# Refining a minibinder against a putative pterin-4-alpha-carbinolamine dehydratase

The starting design is a 66-residue minibinder that lays a helix and a short strand against a putative pterin-4-alpha-carbinolamine dehydratase from the Terrabacteria group. Every structure and binding outcome here is computed, not measured.

Target sequence: MAKLEESEILSALKEKIKGWEHTGDEIKKVYNFKDFNASIKFVNNLAGIAESMSHHPDIKIQYNKVTLNLSTHDEGGITSKDIKLAQKADEISS

Starting binder: MAKKFSDEEKRLRRLLWYIYLKIMLKKALKKAKKGKPPDIEVSIPASDDMDIEEFLAELEEDEEED

Structure prediction before any mutation:
């Protein structure tokens, strides 16, 4: 799986994963939930997706706020796996 | 510099990641029941970024506190 070029990342941010941002070699999004239980539910659902994709995010939970950072370690940047995981995270956050 | 891991180590790291996540979420829920919700912070690194030794130490520390 090949590392995405900057133009491909910008296109994905505009068309597929709105609200995500490109920071360094990663893409990042902060989700705000109603309460802590909603944050936990989101992270548990995301973990199942990460397992099915064999691709795992960096996750930080601050009570009702969940921050995700995605990158592909072996490629040293962002790949289509990161974009797909971001799309699925957006789907389950609603 | 990212460290390259064998396929076997990557699989192990992915399994440990899931276990760590579940344990850390359980710890956080226990702390929420004790009335400290604003101080709750959980960090779960990507599987390739985990420090295995530190991960195991964290799990032992929490188990003994409860």
């Amino acid at each position: 799986m090949a590392k995405l070029e900057e133009s491909e990342i910008l296109s994905a941010l505009k068309e597929k994963i709105k609200g995500w941002e490109h920071t360094g070699d990663e893409i990042k999004k902060v989700y705000n939930f109603k309460d802590f239980n909603a944050s936990i539910k989101f992270v548990n659902n995301l973990a199942g997706i990460a397992e099915s994709m064999s691709h795992h995010p960096d996750i930080k939970i601050q009570y009702n706020k969940v921050t995700l950072n995605l990158s592909t370690h072996d490629e040293g940047g962002i790949t289509s796996k990161d974009i797909k995981l971001a799309q699925k995270a957006d789907e389950i956050s609603s | 510099m990212a460290k390259k891991f064998s396929d076997e180590e990557k699989r192990l790291r992915r399994l440990l990641w899931y276990i760590y996540l579940k344990i850390m979420l359980k710890k956080a829920l226990k702390k929420a029941k004790k009335g400290k919700p604003p101080d709750i912070e959980v960090s779960i690194p990507a599987s390739d970024d985990m420090d295995i030794e530190e991960f195991l130490a964290e799990l032992e520390e929490d188990e003994e506190e409860d």

The binder's first helix runs from Lys10, which forms a salt bridge with target Asp74, through Trp17, Tyr18 and Leu21, gathered around target Ala47, to Ala32 beside target Phe36. Binder residues 40, 42 and 44 make backbone hydrogen bonds with target Tyr63, Ile61 and Ile59, and the following loop reaches target His56 and His73.

Each candidate is built on the best design so far and compared with it.

## The helix face and its neighbors

Adding W17Q, L25T and D49Q to the binder should make binding weaker. Trp17 spreads its ring over target Ala47, Ala50, His56, Pro57 and Ile59, whereas glutamine keeps only His56 and a hydrogen bond to the Pro57 backbone. Binder residue 25 shifts from target Val43 to Ile40, and Gln49 leans on target His73. Losing the broad nonpolar ring is the likeliest cost.

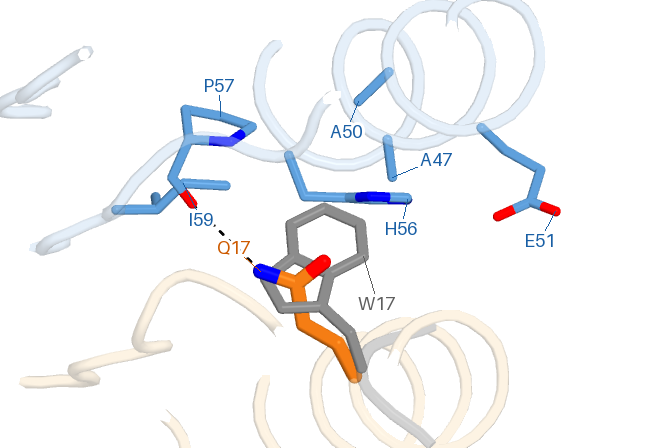
W17Q beside target Ala47, His56, Pro57 and Ile59, with the old side chain gray, the new one orange and target residues blue. Here and below, any dashes link polar atoms that lie close in one sampled model; some don't hold up in repeat predictions, and the text doesn't count them.

If L21F and S47P are applied, predicted binding goes up, and both are carried forward. Phe21 keeps leucine's contacts with target Val43 and Ala47 and also reaches Asn44 and Ile59. In the binder's loop, Pro47 stays against target His56 but gives up serine's hydrogen bond. Fuller packing by the larger ring may explain the gain, though proline could also help by stiffening the loop.

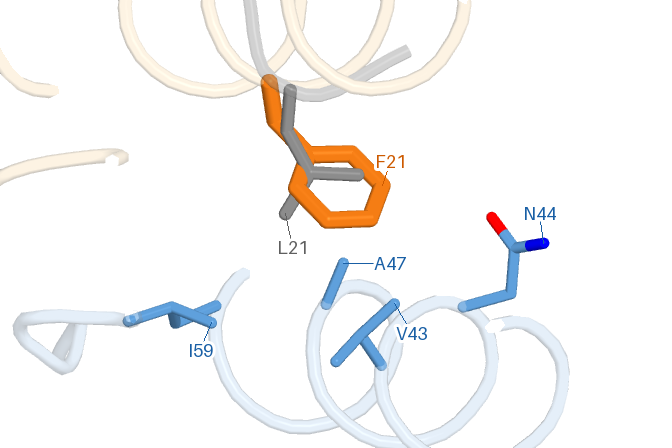
L21F among target Val43, Asn44, Ala47 and Ile59.

I'd call K10Q with A32P a predicted loser for binding the target. Glutamine reduces the salt bridge with target Asp74 to a hydrogen bond. At the helix's other end, Pro32 loses touch with target Phe36, and the adjoining binder loop lets go of target Tyr63, perhaps because proline distorts the helix.

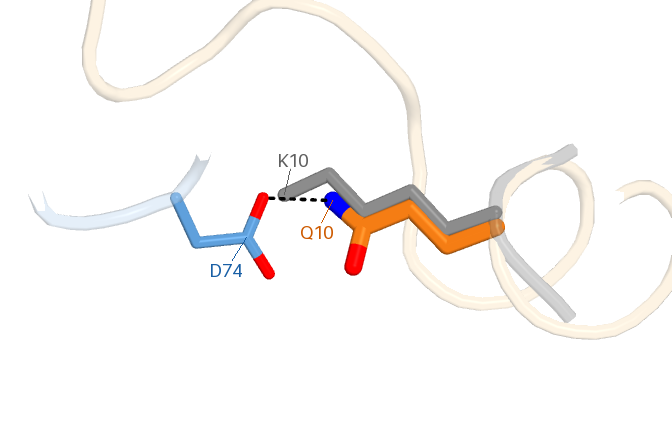
K10Q opposite target Asp74.

In terms of predicted binding, combining K10V, F21M, A28V and I44K is a large step backward. The candidate cannot be placed reliably on the target, so only the old contacts offer clues. Valine cannot replace the charge facing target Asp74, and binder Phe21 and Ile44, which both touch target Ile59, become a flexible side chain and a charged one.

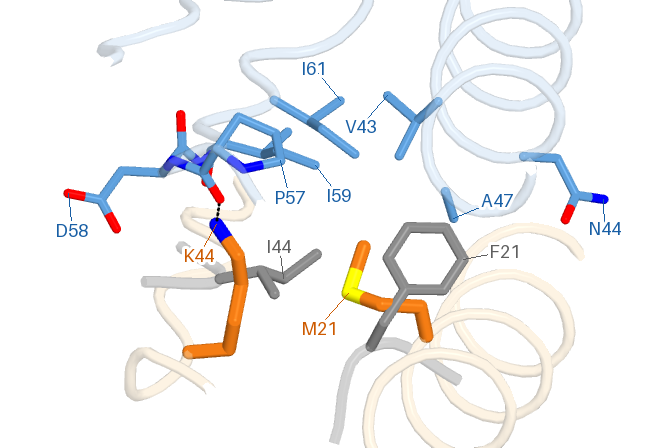
I44K and F21M near target Val43, Ala47 and Ile59.

Adding F21Y, A28I, P38A and E41D should weaken binding. Tyr21 hydrogen-bonds to target Asn44 but leaves Val43 and Ile59, suggesting that its hydroxyl draws the ring off the nonpolar patch. Binder Ile28 meets target Phe36, Asp41 keeps the salt bridge to target Lys60, and position 38 makes no lasting contact either way.

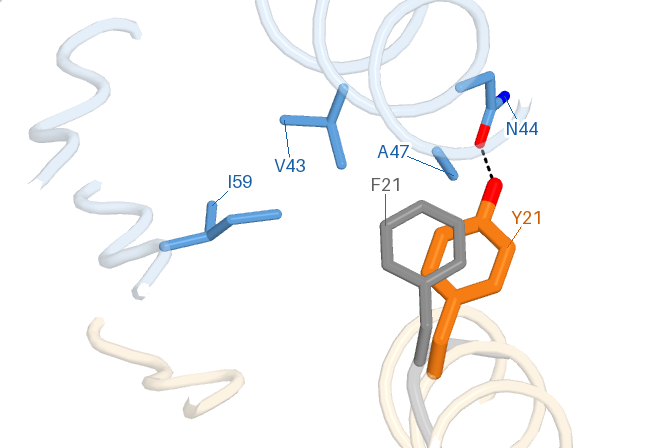
F21Y among target Val43, Asn44, Ala47 and Ile59.

## The paired strand and the helix beside it

If I40E, E41L, V42A and I44T are applied, binding is expected to fall sharply. The start of the binder strand slips: Glu40 abandons target Phe36 and Tyr63 for Lys60, while Leu41 turns toward those rings and loses its salt bridge. Ala42 and Thr44 keep their backbone hydrogen bonds. The order of nonpolar and charged side chains appears to help align this strand.

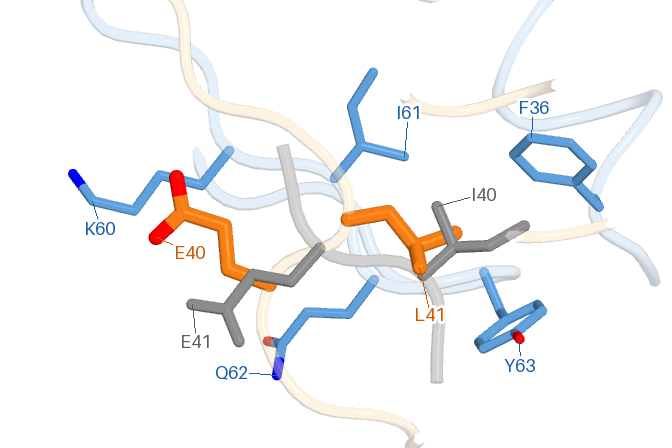
E41L and I40E near target Phe36, Lys60 and Tyr63.

I'd expect Y18M with E65A to be a loser for binding. Met18 touches target Ala47 and Glu51 just as tyrosine does, and position 65, in the binder's second helix, has no stable target contact before or after. The contacts do not explain this loss.

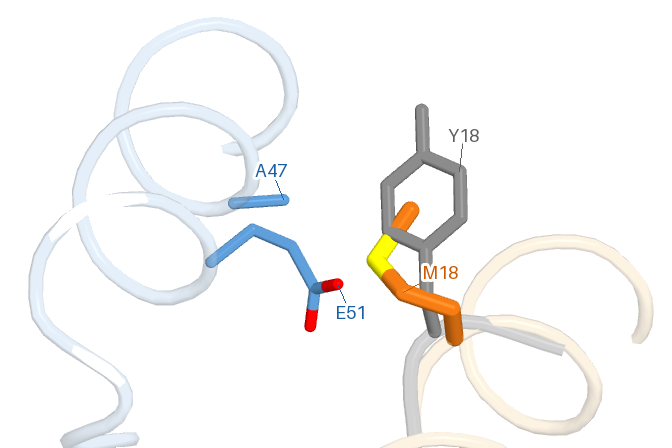
Y18M against target Ala47 and Glu51.

For modelled binding, L25K, V42N and P45S together fall far behind the best design so far. No dependable bound arrangement emerges. Lysine replaces a leucine resting on target Ile40, asparagine replaces the strand valine paired with target Ile61, and serine loosens a loop skirting target Pro57. Added polarity along a nonpolar surface is a plausible cause.

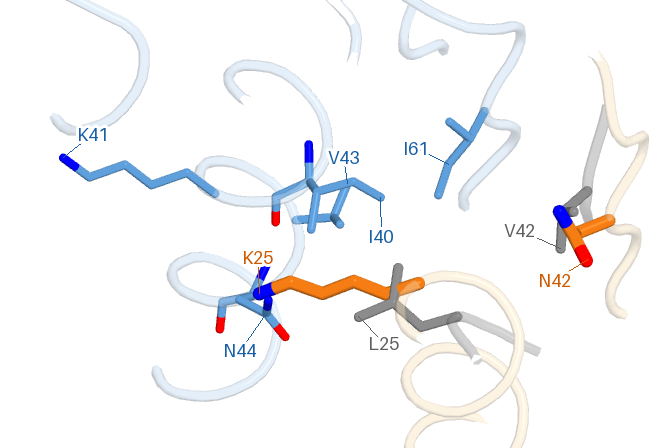
L25K and V42N, laid onto the earlier design's pose, near target Ile40, Val43 and Ile61.

Adding W17I, Y18R and F21I should make binding much weaker. All three binder rings around target Ala47 disappear, and the candidate's position becomes uncertain. Isoleucine is nonpolar, but it is smaller and branches close to the backbone, so it probably cannot cover the same surface.

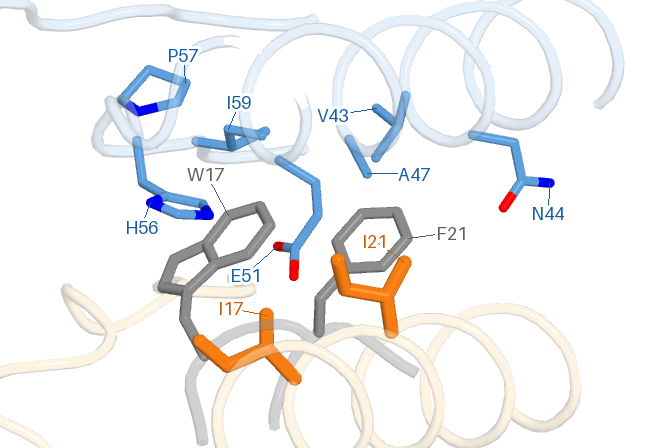
F21I and W17I near target Val43, Ala47, His56 and Ile59.

With W17Y and Y18A applied, computed binding drops steeply. Tyr17 holds target His56 but loses Ala47, Pro57 and Ile59, and Ala18 no longer reaches the target. Binder Phe21 also comes off target Asn44 and Ile59, which suggests that the three rings work as a unit.

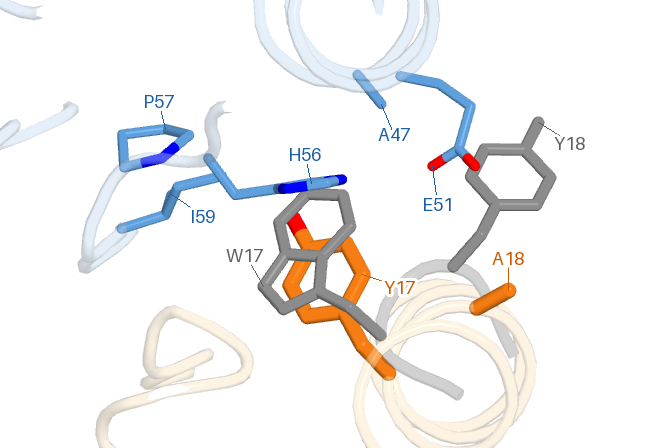
W17Y and Y18A beside target Ala47, Glu51, His56 and Ile59.

I'd call the set K22F, L25I, S43I and D49L a loser in predicted binding. Phe22 finds no steady partner, Ile25 stays on target Ile40, and Ile43 only grazes the target strand. Leu49 drops a hydrogen bond to target His73, and binder Glu41 loses its salt bridge with target Lys60. The extra nonpolar surface seems to buy too little to offset these losses.

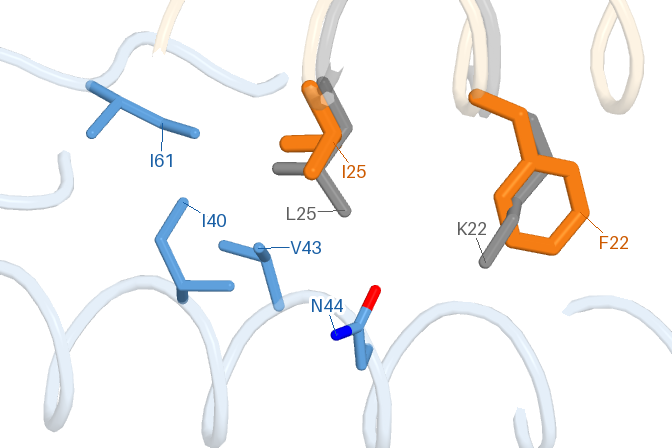
L25I and K22F near target Ile40, Val43 and Asn44.

## The strand and its flanking loops

In terms of expected binding, K10N with P45S is a major step backward. The complex has no trustworthy arrangement to inspect. Asparagine cannot form the salt bridge to target Asp74, while Pro45 only brushes target Pro57 and Asp58, so any value it has may lie in shaping the loop. Either mutation could be responsible.

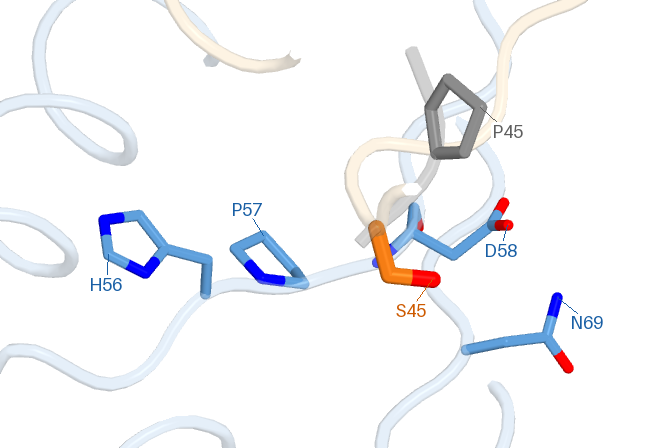
P45S, laid onto the earlier design's pose, near target Pro57 and Asp58.

Adding P37A, I40V and A46T should make binding tighter, and all three are kept. Ala37 touches target Phe36 as well as Tyr63, and the smaller Val40 retains both its contact with that phenylalanine and its backbone bond to the tyrosine. Beyond the strand, Thr46 settles against target Pro57, Asp58 and His73, which alanine hardly reaches. A closer fit in either loop could account for the gain.

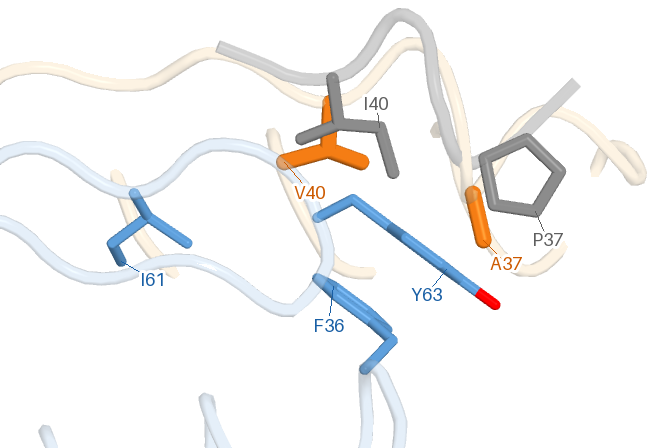
I40V and P37A beside target Phe36, Ile61 and Tyr63.

If Y18F, K22V, A37V and V40I are applied, modelled binding goes down sharply. Phe18 keeps target Glu51 but loses Ala47, and Val22 makes no stable contact. Val37 comes off target Phe36, while Ile40 makes the same contacts as valine. Extra bulk may crowd this loop, though the helix mutations could matter as much.

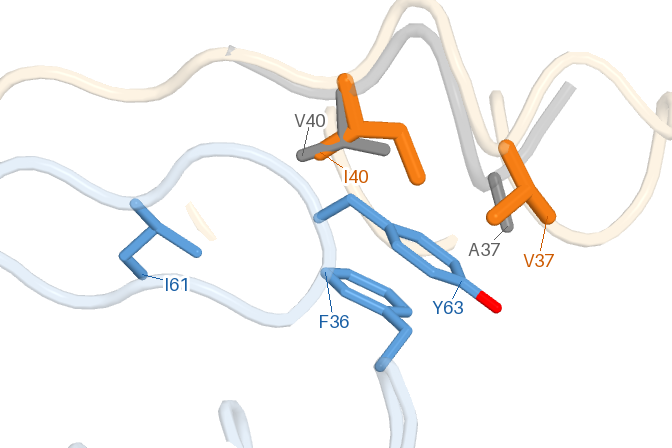
V40I and A37V beside target Phe36, Ile61 and Tyr63.

I'd call the combination of P38K, V42I, D48E and D66Q a predicted winner, and it is carried forward. Lys38 still rests on target Tyr63, Ile42 keeps the backbone bond to target Ile61, and Gln66 has no steady partner. Glu48 stays on target His73 without aspartate's close approach to target Asp74. Less repulsion between negative charges may help, but no candidate tests that alone.

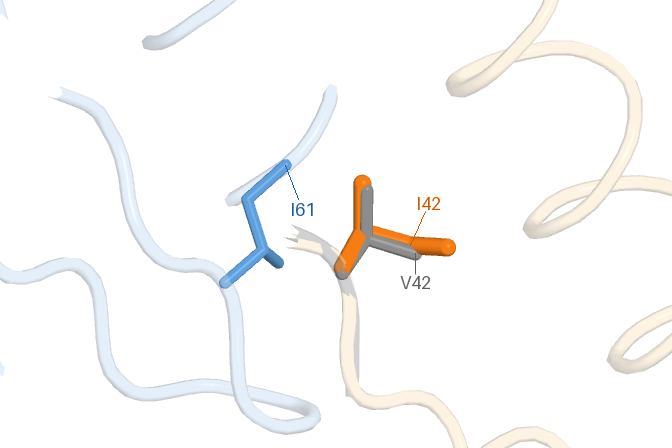
V42I next to target Ile61.

For predicted binding, K10N, A37F, E41Y and T46M together are a long step back from the best design so far. Asn10 and Tyr41 lose the salt bridges to target Asp74 and Lys60. Phe37 leaves target Phe36, and binder Val40 loses its backbone bond to target Tyr63. Met46 extends to target Leu70 and Ser71, apparently without making up the difference.

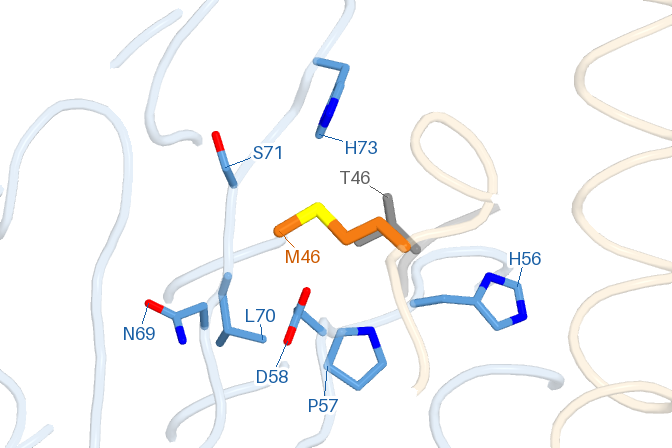
T46M among target Pro57, Asp58, Leu70, Ser71 and His73.

## The whole interface

The best design overall carries L21F, P37A, P38K, I40V, V42I, A46T, S47P, D48E and D66Q, and is predicted to bind far better than the start.

Final binder: MAKKFSDEEKRLRRLLWYIYFKIMLKKALKKAKKGKAKDVEISIPTPEDMDIEEFLAELEEDEEEQ

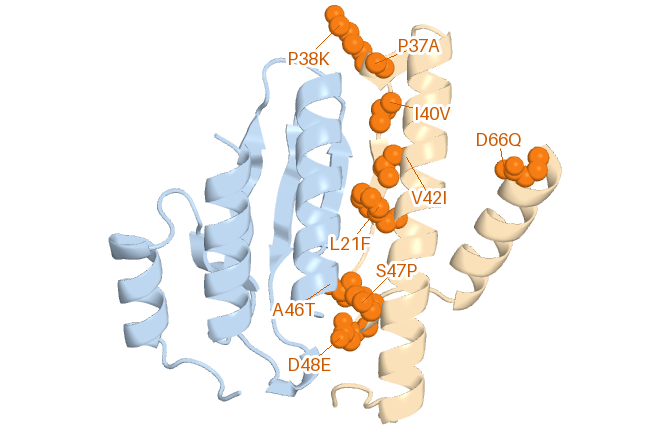
The final complex, with the target pale blue, the binder pale orange and side chains that differ from the start as orange spheres.

Because every candidate bundles mutations, preferences at single positions are inferences. On the binder helix, the predictions favor the aromatic trio Trp17, Tyr18 and Phe21 over the patch around target Ala47, with nonpolar Leu25 on target Ile40. Along the strand, they favor branched nonpolar side chains at binder positions 40, 42 and 44, whose backbones pair with target Tyr63, Ile61 and Ile59. They also favor positive Lys10 facing target Asp74 and negative Glu41 facing target Lys60. In the binder loops, small Ala37 suits target Phe36 and Tyr63, and Thr46 suits target Pro57 and His73.

The predictions argue against shrinking the aromatic trio, making positions 21, 25, 40, 42 or 44 more polar, or removing either salt bridge. They also counsel caution about proline at 32, bulk at 37 and replacing Pro45.